Antibody Fv variants against an Actinomycetes Protein NO VEIN C-terminal domain-containing protein

Target, possibly one domain of the protein: MPEIVSNRAVEQAAIEYVIAREREEGRLARDTRGTGAAADVDSPPRTIEVKAYGRSARGTDLWLEVRQIEEARRNPDFYIYVVENVRQGSPELFTLKVLGGQRLVHLIQRAKEQRYYTVPWPVADYDAG

Starting Fv: VH: QVQLVQSGAEVKKPGASVKVSCKASGYTFTSHTMHWVRQAPGQGLEWMGYILPLNGAAKYHQNFKDRVTMTRDTSISTAYMELSRLRSDDTAVYYCARSLHYLADHDAMGYWGQGTTVTVSS VL: DIVMSQSPSSLSASVGDRVTITCKSSQSLHVFEQGKNMLAWYQQKPGKSPKLLIYWADTLQSGVPDRFSGSGSGTDFTLTISSLQPEDFATYYCQQSKLGYTFGQGTKLEIK

The predicted pose of the binder on its target:
């Protein structure tokens, strides 16, 4: 298997892996990215946010948008699937951690809000400097 | 030791509501799912839904979603199930039941209350 | 809902007999994240609350006599009582917890 070389490729590989796993579990999973949905995969009854890591996520913070935190609090069927080792390129080497239900609700009790700004940097301004 | 103690028997008329309580002791109330299950006379067990006491989120079986509300009061370790617009076929014993494992999903119901008989008659 | 079917609906047996009760689900009860089959068995005596016997299809609950055992995977599951005792007179229910929560219709066990 070729090595996955970009963040888009890592995310795509993780989404495909999650969908395949959900179908093996008997759920009718579909990719919902780009549909305005709050989550990446719809797999009734689950709504799934996918976090993809080229290597391990062990010892790192999970980054969630405010709407994802809100969804986790209100929806018992909201899940976060963490797909690790995606940089290896072979789905047989991927590992999956499933966060949902009471474990997810318990985990997010410690969530800390972070704030940041994005600053547009047009090419004209970049080139003038 | 884990104990679930439910409120006493209720007799109601059709169209009324009933609210059954389930007081938990012997464990951390917010660490386990609380289910509600009913059993009509001579019939099997019917799952109604659950509540997650930590945040109050609930999930209801389709057959009850329009008429059931599950709540809790963490300050007194008590879960509640309210069923509205009662019909004669809601006559049953209503049980609360706690999940077996800490913070577990898809879990078995390890501990049960003594049951609350609700009779709905004209 | 996942449909749960128990067999038989009732049976009579003598003290000391080996008894088997089967439970079939309309779809697999295996859940990847736990590596287990989400199938439980309960015993209920008249006028009493259900009591958990077996969870994860084959794991005996604490305090339950080892004459009870569970087996099976996927869609087909069995509860076995290896040597029936007088106190085992009860109705037995299987229950899935993979997709919502569904009980089988029950098996009434009568002791001769």
């Amino acid at each position: 298997m070729p090595e996955i070389v970009s963040n888009r490729a890592v995310e795509q590989a993780a989404i495909e892996y999650v969908i395949a796993r959900e179908r093996e579990e008997g759920r009718l999973a579909r990719d919902t990215r780009g549909t305005g949905a709050a989550a990446d995969v719809d797999s009734p009854p689950r709504t799934i946010e996918v976090k993809a890591y080229g290597r391990s996520a062990r010892g790192t913070d999970l980054w969630l948008e405010v709407r994802q935190i809100e969804e986790a609090r209100r929806n018992p069927d909201f899940y976060i699937y963490v797909v690790e080792n995606v940089r290896q390129g072979s789905p047989e080497l991927f590992t999956l951690k499933v966060l949902g239900g009471q474990r997810l609700v318990h985990l997010i009790q410690r969530a800390k809000e972070q704030r940041y700004y994005t600053v547009p940097w047009p090419v004209a301004d970049y080139d003038a400097g | 030791q884990v104990q679930l103690v439910q409120s006493g028997a209720e007799v109601k008329k059709p169209g009324a509501s009933v609210k059954v309580s389930c007081k938990a002791s012997g464990y951390t109330f917010t660490s386990h799912t609380m289910h509600w299950v009913r059993q009509a006379p001579g019939q099997g067990l019917e799952w109604m839904g659950y509540i997650l006491p930590l945040n109050g989120a609930a999930k209801y079986h389709q057959n009850f979603k329009d008429r059931v509300t599950m709540t809790r009061d963490t300050s007194i370790s008590t879960a509640y199930m309210e069923l509205s617009r009662l019909r004669s076929d809601d006559t049953a014993v209503y049980y609360c039941a706690r999940s077996l494992h800490y913070l577990a999903d898809h879990d078995a119901m390890g501990y049960w209350g003594q049951g609350t008989t609700v009779t709905v008659s004209s | 809902d996942i449909v749960m079917s128990q067999s038989p609906s009732s049976l009579s047996a003598s003290v000391g007999d080996r008894v088997t009760i089967t439970c079939k689900s309309s779809q697999s009860l295996h859940v990847f994240e736990q590596g287990k089959n989400m199938l439980a068995w309960y015993q209920q005596k008249p006028g009493k609350s259900p009591k958990l016997l077996i969870y994860w299809a084959d794991t005996l609950q604490s305090g339950v006599p080892d004459r009870f055992s569970g087996s099976g995977s996927g869609t087909d599951f069995t509860l076995t009582i290896s040597s029936l005792q007088p106190e085992d007179f009860a109705t037995y229910y299987c229950q899935q917890s993979k997709l919502g929560y569904t009980f089988g219709q029950g098996t009434k066990l009568e002791i001769k």

The site had two main patches. The heavy-chain loops covered target P76, D77 and the stretch from G101 to Q109, which is largely helical. The light-chain loops met target R21, E25, P45, L96 and V98, and both chains reached target R46. Numbering is sequential along each chain.

All structures and outcomes here were predicted, and none was measured. Each variant was built on and compared with the reference, the best design so far, initially the starting Fv.

Heavy-chain A57->V with S99->L left the prediction about level. The larger valine kept the contact with target P76 and reached R74, while the leucine had no stable partner. Hydrogen bonds to target Q102 were redistributed, and neither mutation was kept.

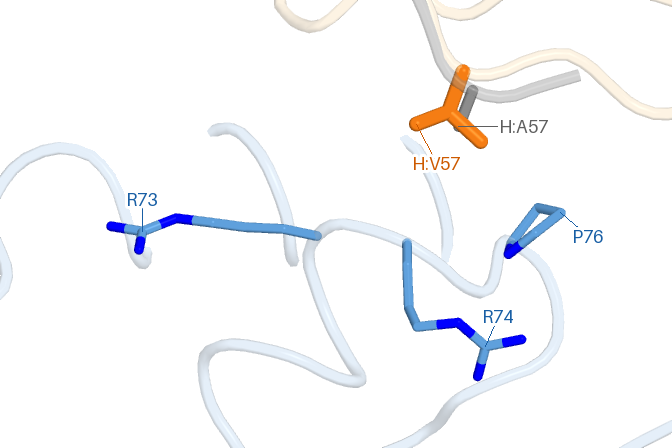
Heavy-chain A57->V near target R73, R74 and P76, with the old side chain gray, the new one orange and target residues blue. In every panel, a dashed line is a polar contact in that particular model; only those that persist from model to model count as bonds in the text.

Heavy-chain L52->V with S99->I gave a far poorer predicted binder, with no reliable placement on the target. Heavy-chain L52 had rested against target Q102, which heavy-chain S99 only grazed. Shortening the first or enlarging the second may have disturbed that fit.

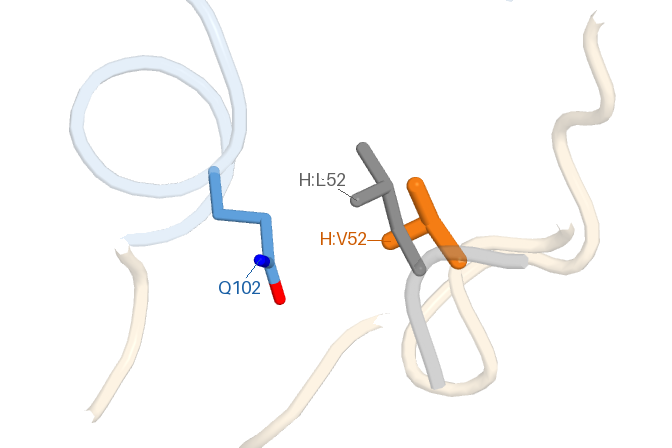
Heavy-chain L52->V beside target Q102.

Heavy-chain Y50->H with light-chain K98->R made little predicted difference and was not retained. The histidine lost contact with target P76, and the arginine gave up a hydrogen bond to the target E25 backbone while approaching the likewise positive R27. The contacts did not explain why these losses were tolerated.

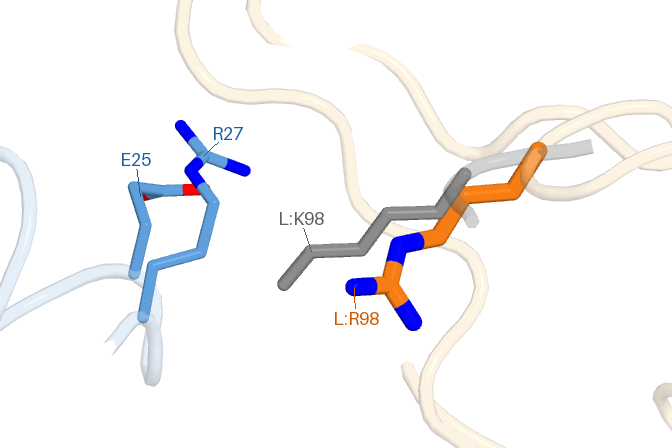
Light-chain K98->R near target E25 and R27.

Heavy-chain A104->Q with H106->Y came out far behind in the prediction, and its binding mode was uncertain. In the reference, the alanine backbone hydrogen-bonded to target Q102 and the histidine to target R46. Bulkier side chains may have crowded this loop.

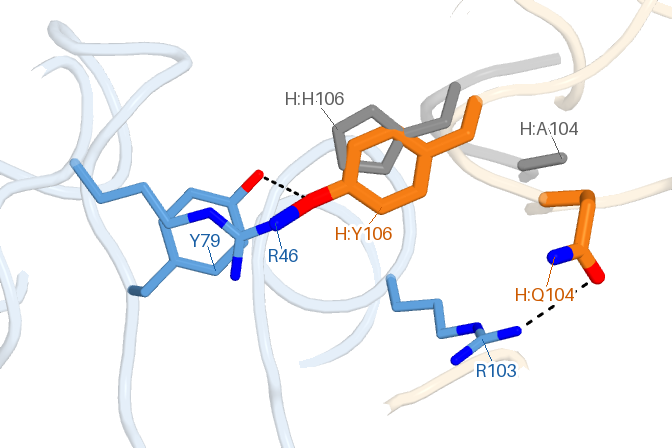
Heavy-chain H106->Y and A104->Q with target R46, Y79 and R103.

Heavy-chain Y102->E with light-chain V31->L produced a better predicted binder, which became the reference. The glutamate lay at the edge of target R103, where opposite charges may have helped. The leucine brushed target R27 and R46 as well as E25, and heavy-chain H106 gained a hydrogen bond to target Y79. The two mutations' contributions could not be separated.

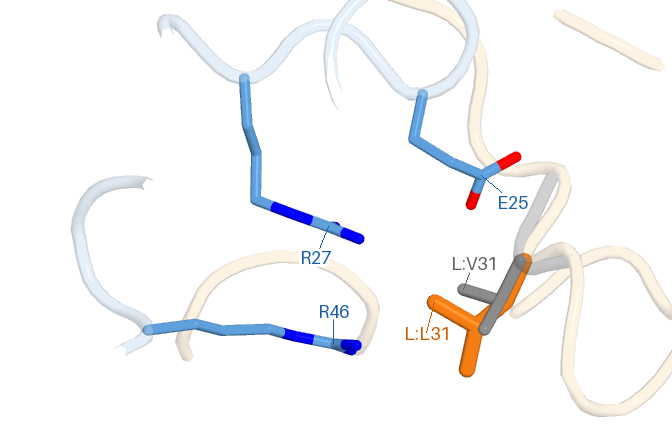
Light-chain V31->L near target E25, R27 and R46.

With heavy-chain L103->I and D105->G, predicted binding was far poorer and no dependable complex emerged. The leucine had lain against target Q102 and H106, while the aspartate touched target G101 and hydrogen-bonded to the Q102 backbone. Glycine removes that side chain and adds flexibility, which may have loosened the loop.

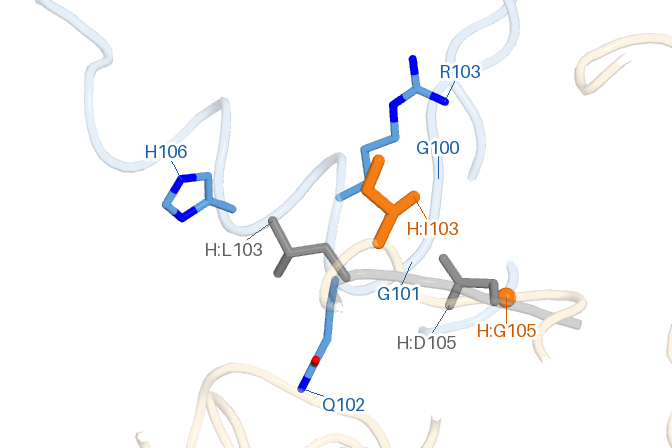
Heavy-chain L103->I and D105->G with target G101, Q102, R103 and H106.

Light-chain E33->F with K98->R fell far behind in the prediction and could not be positioned with confidence. The glutamate had touched target V98 and formed a salt bridge with R46, which phenylalanine cannot make. Since light-chain K98->R was tolerated in another pairing, the missing acid seemed the likelier cause.

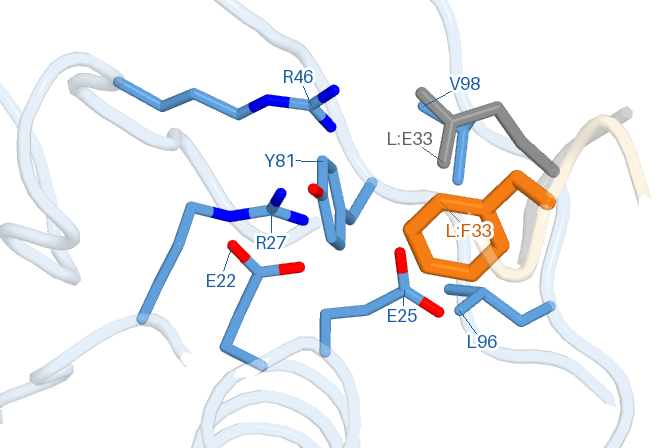
Light-chain E33->F among target E25, R27, R46 and V98.

Heavy-chain L52->N with H106->D was a poorer predicted binder. The asparagine still met target Q102, but the aspartate lost the histidine's hydrogen bonds to target R46 and Y79. It may have been too short to bridge them, despite a charge suited to arginine.

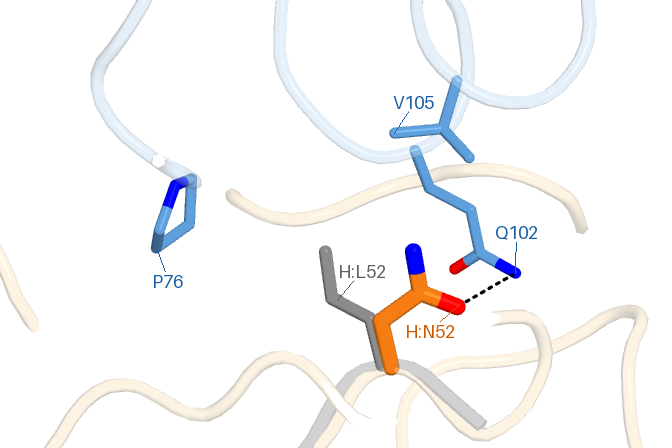
Heavy-chain L52->N near target P76, Q102 and V105.

Heavy-chain H32->Y with D105->I came out behind in the prediction. The tyrosine's backbone hydrogen-bonded to target Q102, which the histidine had only skimmed. The isoleucine leaned on target Y79 and G101 but lost the aspartate's bond to the Q102 backbone, suggesting that nonpolar contact was an inadequate substitute.

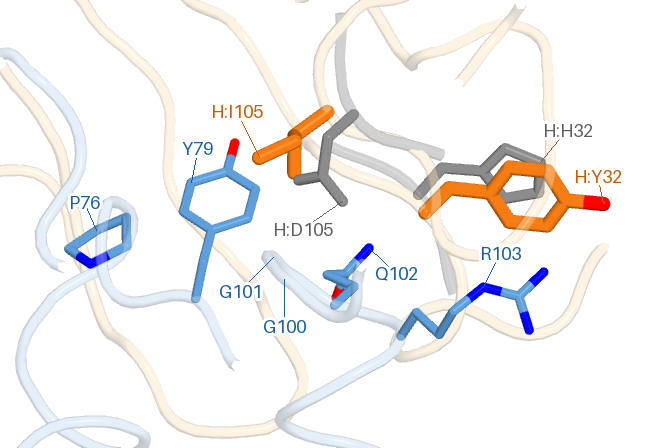
Heavy-chain D105->I and H32->Y with target Y79, G101 and Q102.

Heavy-chain H32->Y with L103->R came out ahead in the prediction, and both were carried forward. The tyrosine again made its backbone hydrogen bond to target Q102. Of the leucine's contacts with target Q102, R103 and H106, the arginine kept only the last, while heavy-chain T30 gained a backbone bond to that same histidine. A polar side chain may have suited this spot, though neither mutation was tested alone.

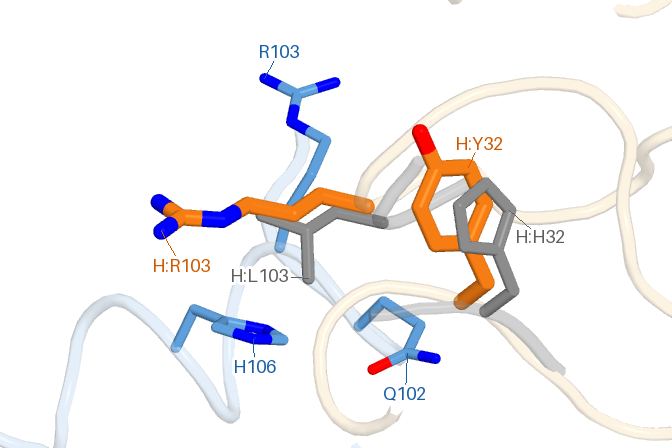
Heavy-chain L103->R and H32->Y with target Q102, R103 and H106.

Heavy-chain K59->R with R103->H was a far poorer predicted binder. The new arginine preserved the salt bridge to target D77 and reached P45, and the histidine touched target R103 and H106. Heavy-chain T33 lost its hydrogen bond to target Q102, but the contact changes did not account for so large a drop.

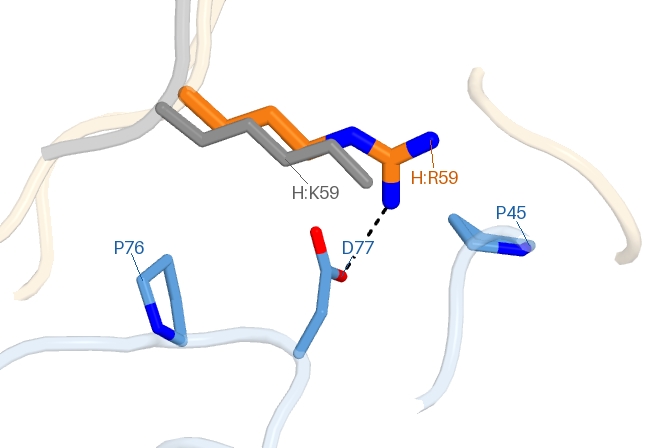
Heavy-chain K59->R near target P45, P76 and D77.

Heavy-chain T33->Q and K59->M put the variant far behind in the prediction, leaving its orientation unresolved. Methionine cannot reproduce the lysine's salt bridge with target D77, and the longer glutamine may have disrupted the threonine's hydrogen bond to target Q102.

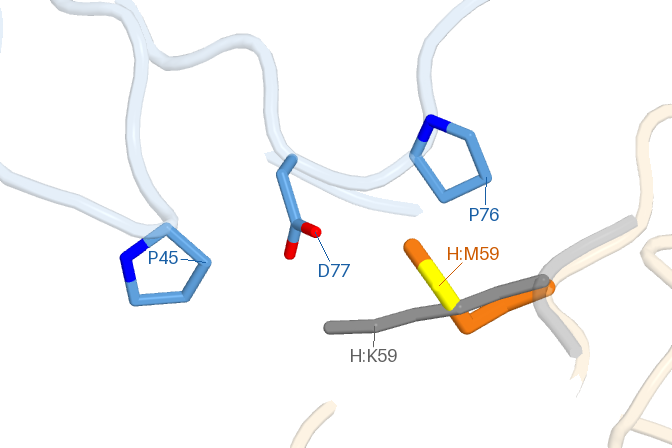
Heavy-chain K59->M near target P45, P76 and D77.

Heavy-chain D105->S with M109->I gave a poorer predicted binder. The serine only grazed target G100 and G101, losing the aspartate's packing and its bond to the target Q102 backbone. Heavy-chain position 109 had no lasting target contact before or after, so any effect there was probably indirect.

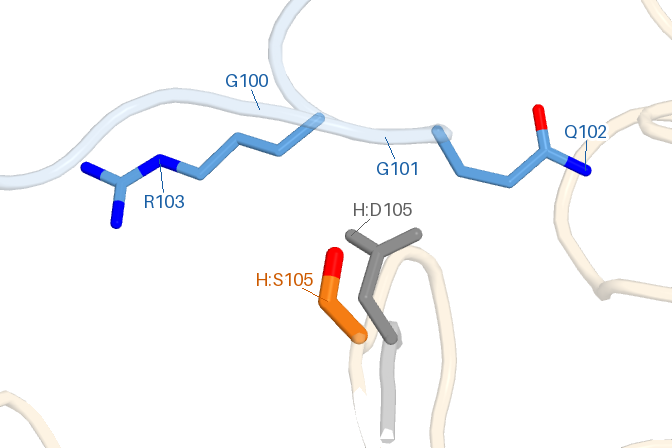
Heavy-chain D105->S beside target G100, G101 and Q102.

Heavy-chain A57->Y with light-chain F32->Y ended behind the reference in the prediction. The light-chain tyrosine kept the phenylalanine's contacts and added a hydrogen bond to target R21. The heavy-chain tyrosine scarcely met target P76, and nearby binder residues lost contacts with target R73, P76 and D77, suggesting that its bulk displaced the loop.

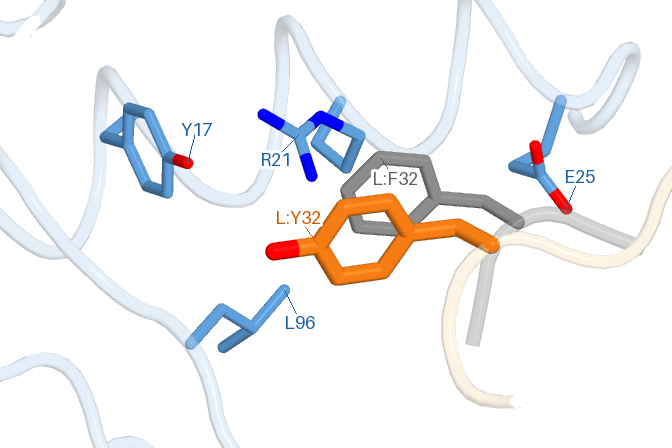
Light-chain F32->Y among target Y17, R21, E25 and L96.

For heavy-chain A58->E with D105->R, predicted binding was far poorer, without a trustworthy model of the complex. The alanine had only brushed target P76. Arginine is long and positive, and probably could not replace the aspartate's close hydrogen bond to the target Q102 backbone.

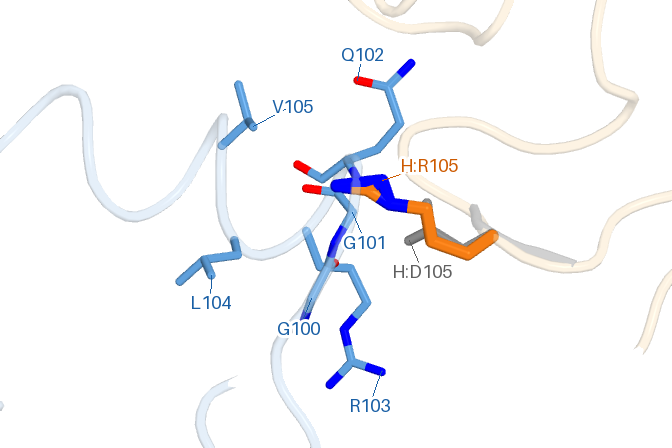
Heavy-chain D105->R laid onto the reference pose, near target G101, Q102 and R103.

Heavy-chain S31->D with R103->D was about even with the reference in the prediction and was not kept. The first aspartate's backbone hydrogen-bonded to target Q102, while the second touched target R103 and bonded to target H106. Losses elsewhere, including the bond from heavy-chain T33 to target Q102, may have offset these gains.

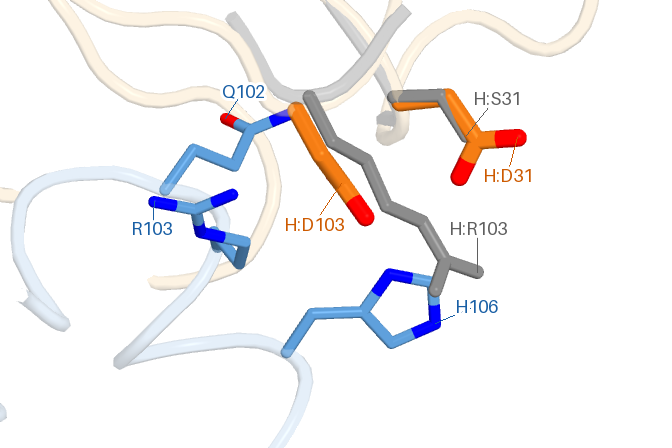
Heavy-chain R103->D and S31->D with target Q102, R103 and H106.

Heavy-chain P53->T with light-chain L99->N was a better predicted binder and became the reference. The threonine hydrogen-bonded to target Q102, which proline had hardly reached, and the heavy-chain L54 backbone did likewise, although heavy-chain T33 lost its bond. The asparagine kept the leucine's contact with target P45. The new bonds plausibly helped, but the mutations were not separated.

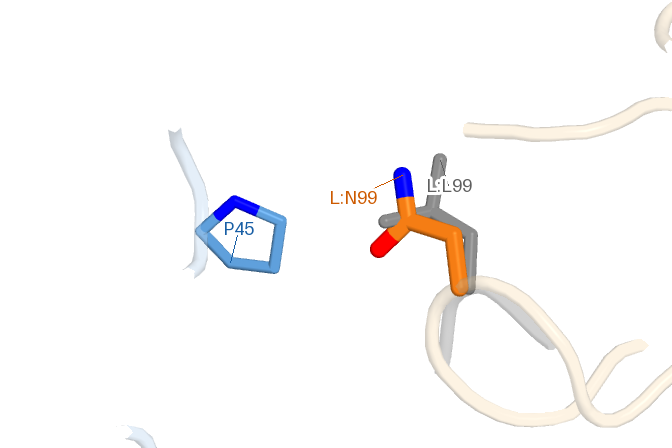
Light-chain L99->N beside target P45.

The best design overall carried heavy-chain H32->Y, P53->T, Y102->E and L103->R with light-chain V31->L and L99->N. It came out far ahead of the start in the prediction, with moderate confidence in its interface.

Final Fv: VH: QVQLVQSGAEVKKPGASVKVSCKASGYTFTSYTMHWVRQAPGQGLEWMGYILTLNGAAKYHQNFKDRVTMTRDTSISTAYMELSRLRSDDTAVYYCARSLHERADHDAMGYWGQGTTVTVSS VL: DIVMSQSPSSLSASVGDRVTITCKSSQSLHLFEQGKNMLAWYQQKPGKSPKLLIYWADTLQSGVPDRFSGSGSGTDFTLTISSLQPEDFATYYCQQSKNGYTFGQGTKLEIK

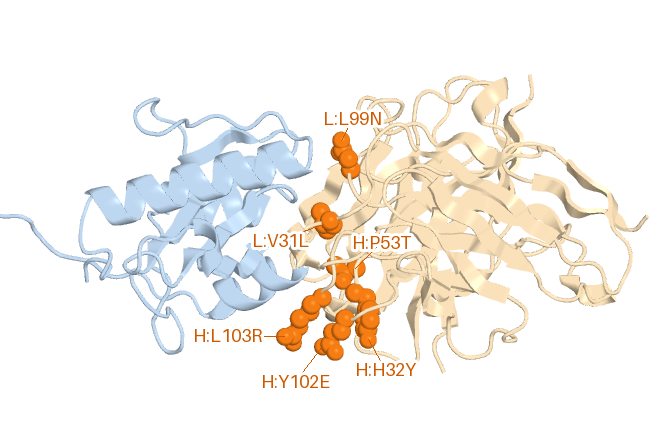
The final complex, with the target pale blue, the binder pale orange and side chains that differ from the start as orange spheres.

The predictions favored a binder that surrounded target Q102 with hydrogen bonds, supplied in the final design by heavy-chain T53 and the backbones of heavy-chain Y32 and L54. Nonpolar packing came from heavy-chain L52 and L54, a small heavy-chain A57 against target P76, and aromatic light-chain F32 against target R21, E25 and L96. The favored polar pairings were heavy-chain K59 with target D77, light-chain E33 with target R46, and heavy-chain H106 with target R46 and Y79. Aspartate was preferred at heavy-chain 105, where it bonded first to the target Q102 backbone and finally to target Y79; every variant replacing it fell behind. Heavy-chain 103 appeared to accept either charge. Although mutations always came in pairs, the predictions argued against replacing heavy-chain L52, K59, D105 or H106, removing the acid at light-chain 33, or placing a large ring at heavy-chain 57.